User: The target is a DUF4911 domain-containing protein from Nitrospinota.

Target sequence: MQPPHTDSVQWILEVEPKDIAYIVGTFEAYDGLAVVRTLDPKRGHIELMITPDFESDVASVVEALSREIPVQILSR

Starting nanobody: QLQLVESGGGLVQAGGSLRLSCTASGSPYNMGWFRQGPGKEREFVAVIIWERGSTYYVDSVKGRFTISRDNAKNTLYLQMNSLKSEDTAVYYCAAMDLRDLGEKYWGKGTRVTVSS

In silico complex, binder last:
Amino acid sequence: MQPPHTDSVQWILEVEPKDIAYIVGTFEAYDGLAVVRTLDPKRGHIELMITPDFESDVASVVEALSREIPVQILSR
Amino acid sequence: QLQLVESGGGLVQAGGSLRLSCTASGSPYNMGWFRQGPGKEREFVAVIIWERGSTYYVDSVKGRFTISRDNAKNTLYLQMNSLKSEDTAVYYCAAMDLRDLGEKYWGKGTRVTVSS
């Protein structure tokens, strides 16, 4: 039985619309870190649903991506 | 260390086709293509998820480019059809490793020139 807390953590990212496919493909490529989906393709808003054990790994991926393209964390 | 060797670039007329290849010397986790046009920043083109075979493309190439792989040859392909002058770029193969999350290994690139 899991402790009574959220089974996943939500992050919302903002990227340029042209980079959405790259972000989606990146998180799909790191299978098991997060479930990724596009919330608003015109604004470049992407949701990551992250298993709590992997939140630091997701942070590492986002940090590396930020050195390549503009990435803003809108909420975490 | 993982090494990537691209091939298949060249000069082609608009409307033509080329197929790019990238052979990995190690065991990459997932691979994709990027390109850098004259005077432009490098941009994402396509990625294939090795395990599932799922593909993701930048909008400007959807319907014209197809990414694929051959696991037996440890080789990634990019079939480029209906080429336009805006597709002129150096195309780079990139790979990811599970041990360095977010970091990429890059090939030297192969040049594609699309003439009008």
């Amino acid at each position: 039985m899991q402790p009574p807390h959220t089974d996943s953590v939500q992050w919302i990212l903002e990227v340029e619309p042209k980079d959405i496919a790259y972000i989606v493909g990146t998180f799909e490529a790191y299978d098991g870190l997060a479930v990724v989906r596009t919330l608003d393709p015109k604004r470049g808003h992407i949701e990551l649903m992250i298993t709590p054990d992997f939140e630091s790994d997701v942070a590492s991926v986002v940090e590396a991506l930020s050195r390549e393209i503009p990435v803003q964390i809108l909420s975490r | 260390q993982l090494q990537l060797v691209e091939s298949g670039g060249g000069l082609v007329q608009a409307g033509g086709s080329l197929r790019l290849s990238c052979t990995a010397s190690g065991s990459p986790y997932n691979m994709g293509w990027f390109r850098q046009g004259p005077g432009k920043e490098r941009e994402f083109v396509a990625v294939i998820i090795w395990e599932r075979g799922s593909t993701y493309y930048v909008d400007s190439v959807k319907g014209r480019f197809t990414i694929s792989r051959d696991n037996a040859k440890n080789t990634l392909y990019l079939q480029m059809n209906s080429l336009k002058s805006e597709d002129t770029a150096v195309y780079y193969c990139a790979a990811m490793d599970l041990r360095d999350l977010g970091e990429k290994y890059w090939g030297k690139g192969t040049r594609v020139t699309v003439s009008s």

All structures and outcomes here are computed predictions, with no experimental test behind them. What does the binder mutation G102N do?

Advisor: It ranks far worse than the starting design. The backbone of binder G102 hydrogen-bonds to target Y30, and with asparagine there the complex has no reliable predicted arrangement. Glycine fits tight spaces and allows backbone angles that other residues resist, and either property could matter here.

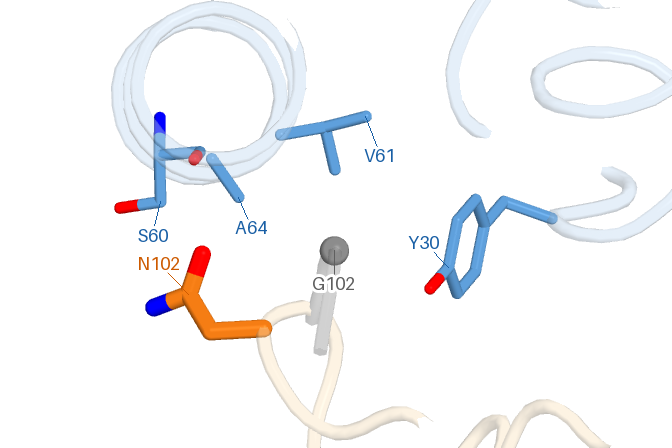
G102N, with the old residue in gray, the new one in orange, and target Y30, S60, V61 and A64 in blue. Here and below, any dashes link polar atoms that lie close in one sampled model; only those that persist from model to model count as bonds in the text.

User: How does L101M compare with the start?

Advisor: It comes out behind in the prediction. Binder L101 rests against target Y30, D57 and V61, whereas the methionine design cannot be placed with confidence. Both side chains are hydrophobic, so the branched, less flexible shape of leucine may be what suits this patch.

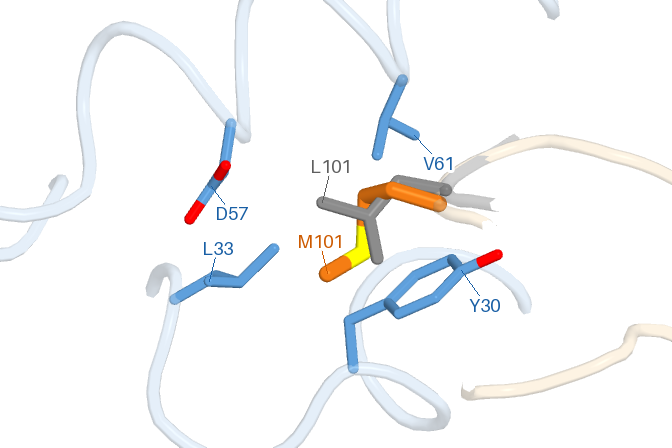
L101M beside target Y30, L33, D57 and V61.

User: What about Y56R?

Advisor: That design ranks worse. Binder Y56 lies along a target helix, over V24, G25 and E28. Arginine could in principle pair with that glutamate, but no dependable binding geometry emerges. A flat ring probably covers the helix better, especially where target G25 leaves the backbone exposed.

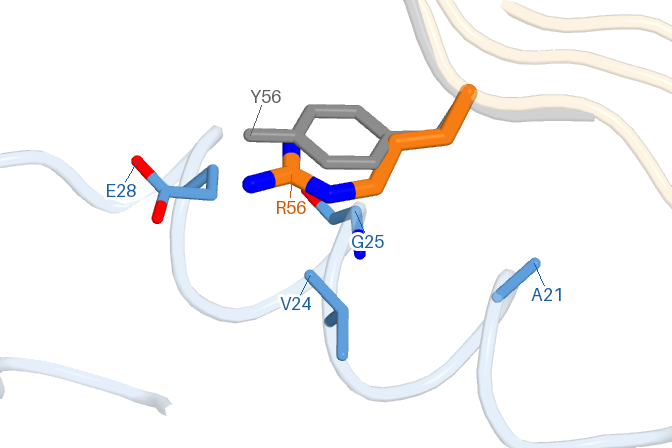
Y56R laid onto the earlier design's pose, with target A21, V24, G25 and E28.

User: And D100G?

Advisor: It is predicted to diminish binding sharply. Binder D100 only grazes target Y30, yet with glycine the binder's placement becomes uncertain. The contacts do not explain so large an effect, though a glycine might loosen the loop that carries binder residues 101 to 104.

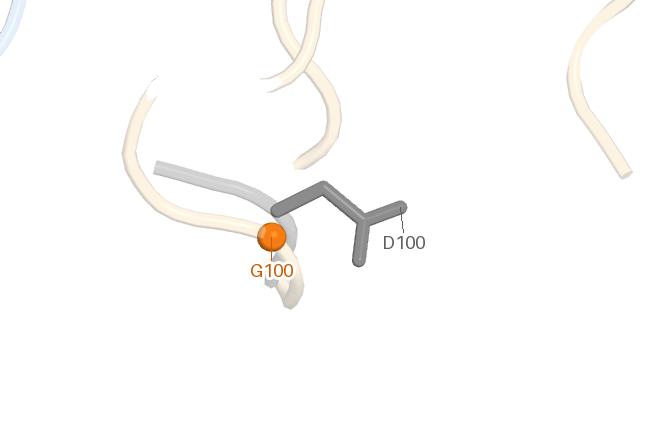
D100G, with no target residue near enough to be drawn.

User: What happens with M96K?

Advisor: The prediction puts it far behind the start. Binder M96 sits against target A29 and Y30, and the lysine design finds no convincing fit. Lysine is similarly long and flexible, but its charge is probably costly to bury against a methyl group and an aromatic ring.

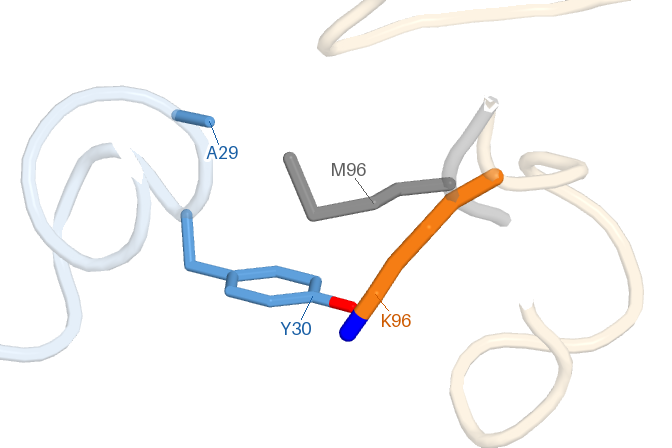
M96K overlaid on the earlier design's pose, next to target A29 and Y30.

User: How does E103D fare?

Advisor: It ranks worse. Binder E103 forms a salt bridge with target R67, while the aspartate design has no well-defined pose. The charge is retained on a side chain one carbon shorter, which suggests that reach matters.

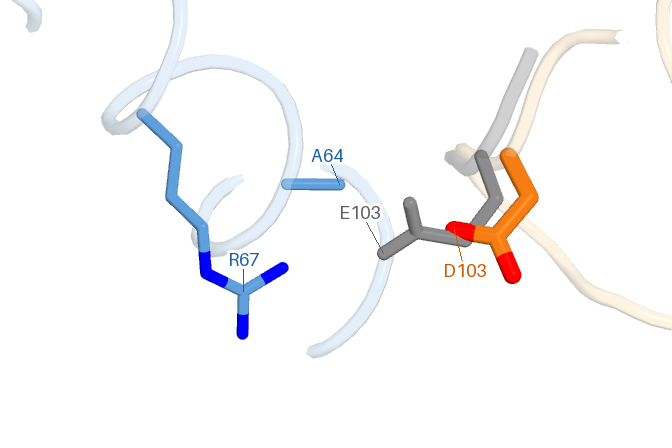
E103D with target A64 and R67.

User: And E103Q, at the same position?

Advisor: This one ranks far worse than the start. Glutamine has the length of glutamate but cannot form the salt bridge to target R67, and the docking is again uncertain. Together, the two mutations suggest that both charge and length count, with charge counting more.

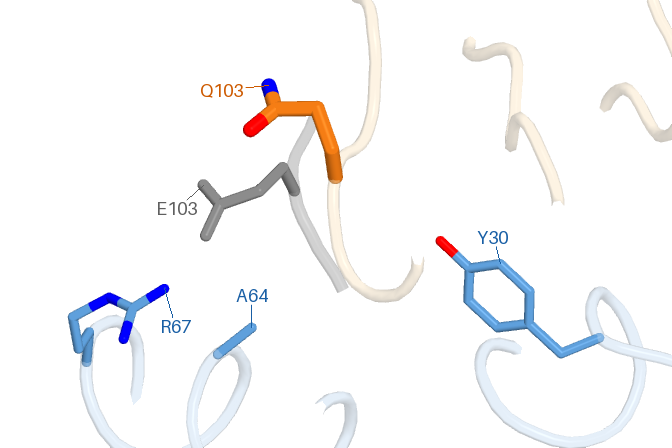
E103Q near target Y30, A64 and R67.

User: What does G102S do?

Advisor: Predicted binding is greatly diminished. Binder G102 offers its backbone hydrogen bond to target Y30, but the serine design gives no trustworthy structure in which to look for it. Since even a small side chain fares badly, as asparagine does, the position seems to need glycine itself.

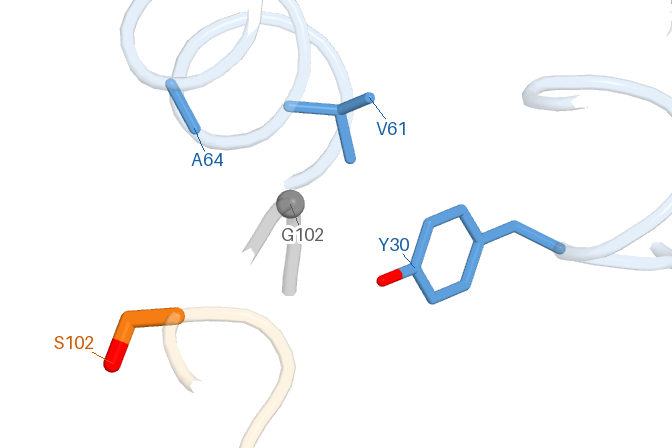
G102S placed on the earlier design's pose, with target Y30, V61 and A64.

User: What about K104T?

Advisor: It comes out behind, so the starting design is still the current lead. Binder K104 lies against target Y22, hydrogen-bonds to it and forms a salt bridge with target E68. Threonine is short and neutral, so it is unlikely to serve both partners, and the prediction leaves its pose unresolved.

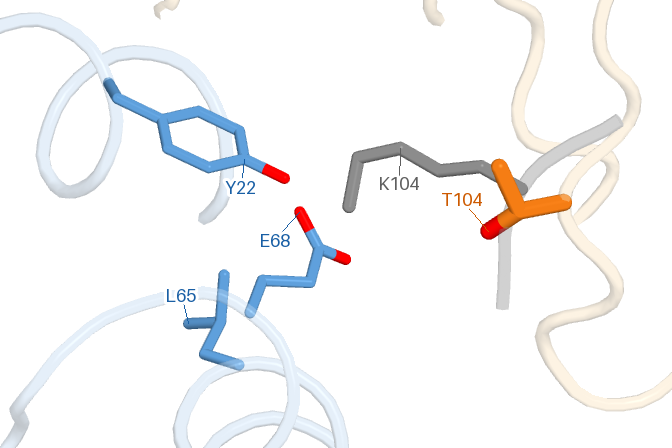
K104T superimposed on the earlier design's pose, with target Y22, L65 and E68.

User: How does N30L do?

Advisor: It ranks far better and becomes the current lead. Binder N30 touches target A29 and hydrogen-bonds to its backbone. Leucine gives up that bond but contacts both T26 and A29 on the target, so a well-fitting nonpolar side chain appears to be worth more here.

Contacts also shift elsewhere. Binder Y56 now reaches target A21, binder V58 meets target K18, and binder L101 adds target S60. Meanwhile, binder R52 loses its salt bridge with target E28, and binder M96 loses contact with target A29. Part of the gain may come from this wider adjustment.

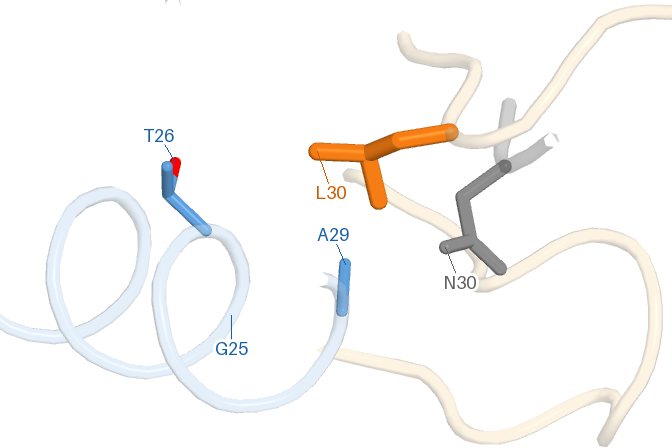
N30L beside target G25, T26 and A29.

User: With L30 carried forward, what does Y29F do?

Advisor: It is predicted to boost binding, and the current lead now holds both mutations. Binder Y29 nestles against target A29 and Y30 and hydrogen-bonds to the backbone of that alanine. Phenylalanine keeps both contacts without the bond. The ring seems to be the useful part, and the hydroxyl may not repay the cost of leaving water.

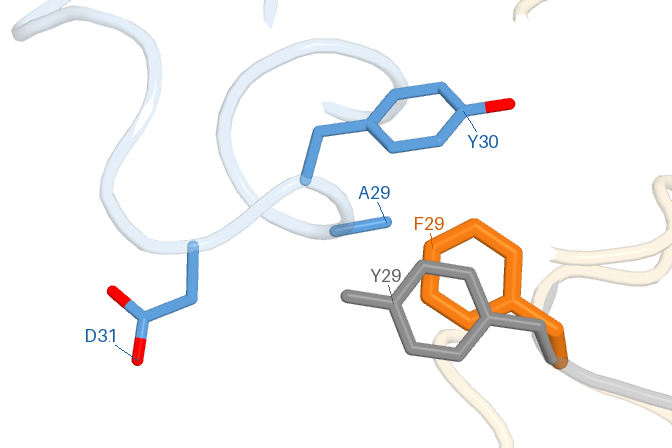
Binder mutation Y29F with target A29, Y30 and D31.

User: How does Y56Q compare with that design?

Advisor: It falls far behind in the prediction. In the current lead, binder Y56 spans target A21, V24, G25 and E28, but with glutamine the binder settles into no clear position. A slimmer, polar side chain presumably cannot replace the broad face of the ring.

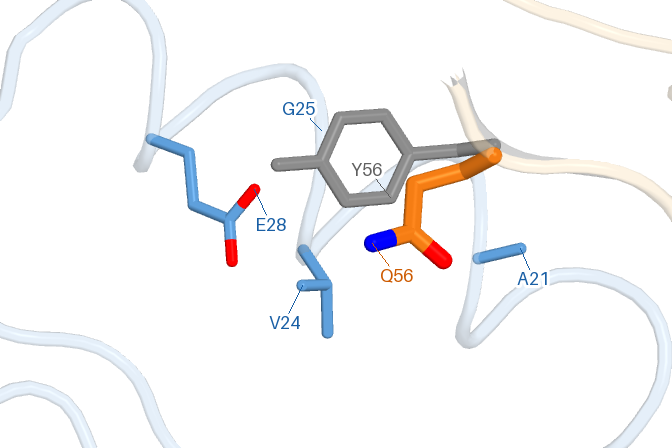
Y56Q alongside target A21, V24, G25 and E28.

User: What about L30F?

Advisor: It ranks worse than the current lead. Like binder L30, phenylalanine contacts target T26 and A29, and it reaches target G25 as well. Touching more of the helix does not ensure a better fit, and the rigid ring may be too bulky for this spot.

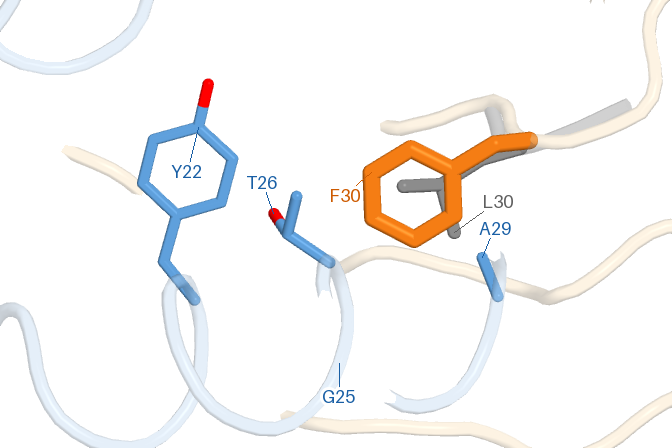
L30F with target Y22, G25, T26 and A29.

User: And Y56K?

Advisor: The mutation is predicted to diminish binding markedly. The tyrosine's contacts with target A21, V24, G25 and E28 give way to a complex too uncertain to interpret. Arginine, glutamine and lysine all trail tyrosine at binder position 56, which points to a need for broad aromatic contact that a positive charge near target E28 does not replace.

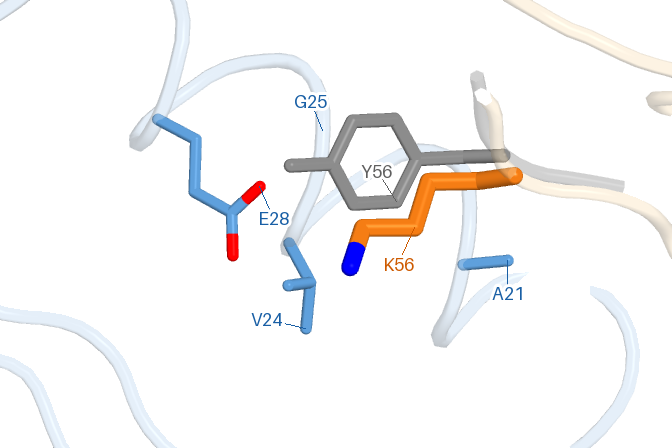
Y56K next to target A21, V24, G25 and E28.

User: What happens with I49S?

Advisor: It ranks far worse. Binder I49 presses against target E28 and A29. With serine, the binder adopts a different pose, in which S49 hydrogen-bonds to target D57. The isoleucine's nonpolar bulk likely helps hold the original arrangement, and the new bond belongs to a less favorable one.

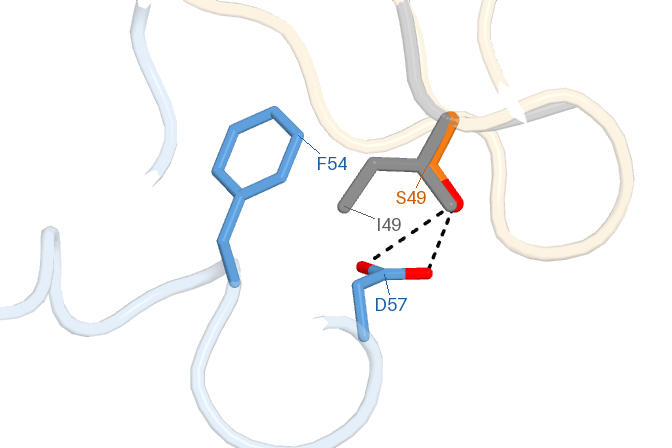
I49S with the old binder laid onto the new pose, showing target F54 and D57.

User: How does R52Q fare?

Advisor: It ranks about level with the current lead and is not carried forward. Binder R52 hydrogen-bonds to the backbone of target E28, while glutamine makes no consistent contact with the target. The arginine's interaction apparently adds little, perhaps because water substitutes for it readily.

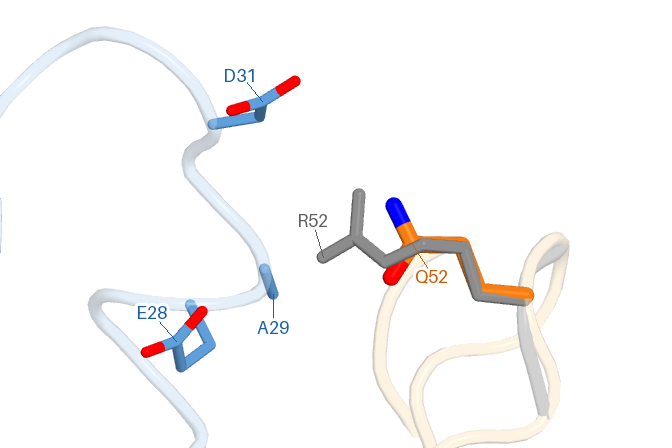
R52Q near target E28, A29 and D31.

User: What does L30I do?

Advisor: It comes out far behind in the prediction. Binder L30 contacts target T26 and A29, but isoleucine keeps only A29. The two are isomers, and isoleucine's branch closer to the backbone may keep it from reaching the threonine. Taken with asparagine and phenylalanine, this suggests that the position rewards contact with target T26 from a side chain of moderate size.

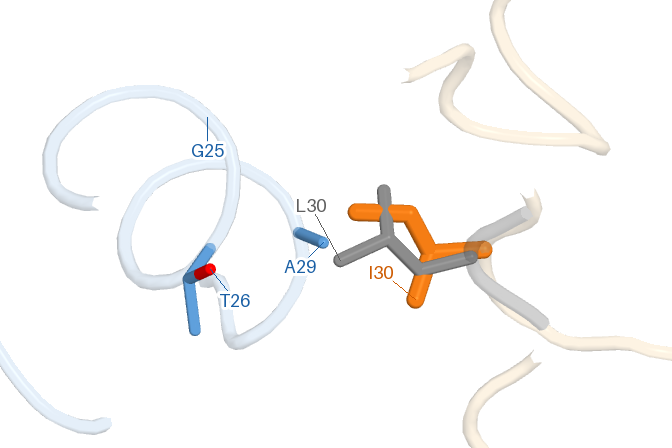
L30I beside target G25, T26 and A29.

User: And D97G?

Advisor: That design ranks better and takes over as the current lead. Binder D97 only brushes target Y30, whereas G97 hydrogen-bonds to it through the backbone. Binder L101 gains a backbone hydrogen bond to the same tyrosine. Removing the aspartate side chain plausibly lets the loop settle more closely around it.

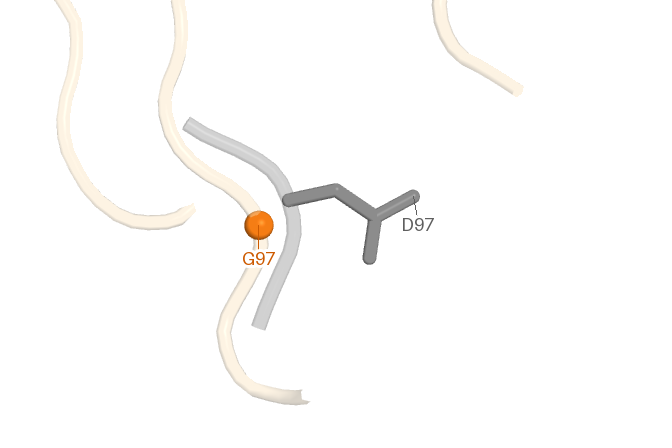
D97G, with no target residue within drawing range.

User: Which design is best overall?

Advisor: The one combining Y29F, N30L and D97G, which ranks far better than the start and has a confidently predicted interface. N30L gives the largest step.

Its sequence is: QLQLVESGGGLVQAGGSLRLSCTASGSPFLMGWFRQGPGKEREFVAVIIWERGSTYYVDSVKGRFTISRDNAKNTLYLQMNSLKSEDTAVYYCAAMGLRDLGEKYWGKGTRVTVSS

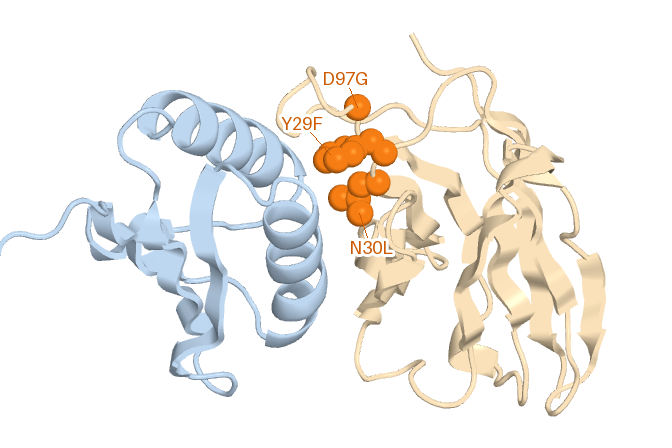
The whole final complex, with the target in pale blue, the binder in pale orange and the side chains that differ from the start as orange spheres.

User: What does this target want from a binder?

Advisor: The predictions favor closely fitted, largely nonpolar cover over the target helix from A21 to A29. On the binder, that means leucine at 30, phenylalanine at 29, isoleucine at 49 and tyrosine at 56. Binder F34 and F44 add aromatic contact with target Y22, though no mutation tests them.

Around target Y30, they favor the binder's hydrophobic M96 and L101, with backbone hydrogen bonds from G97, L101 and G102. They also favor two long, charged binder side chains, E103 facing target R67 and K104 facing target E68 and Y22. Binder R52 appears to matter less.

The changes to avoid in the binder are a charge at 96, flexible polar residues at 56, a small polar residue at 49, a side chain at 102, and shorter or neutral residues at 103 and 104. Even hydrophobic swaps rank worse at 30 and 101, so shape seems to matter along with chemistry. Glycine has to be judged site by site, since the predictions favor it at 97 and 102 but strongly prefer aspartate at 100.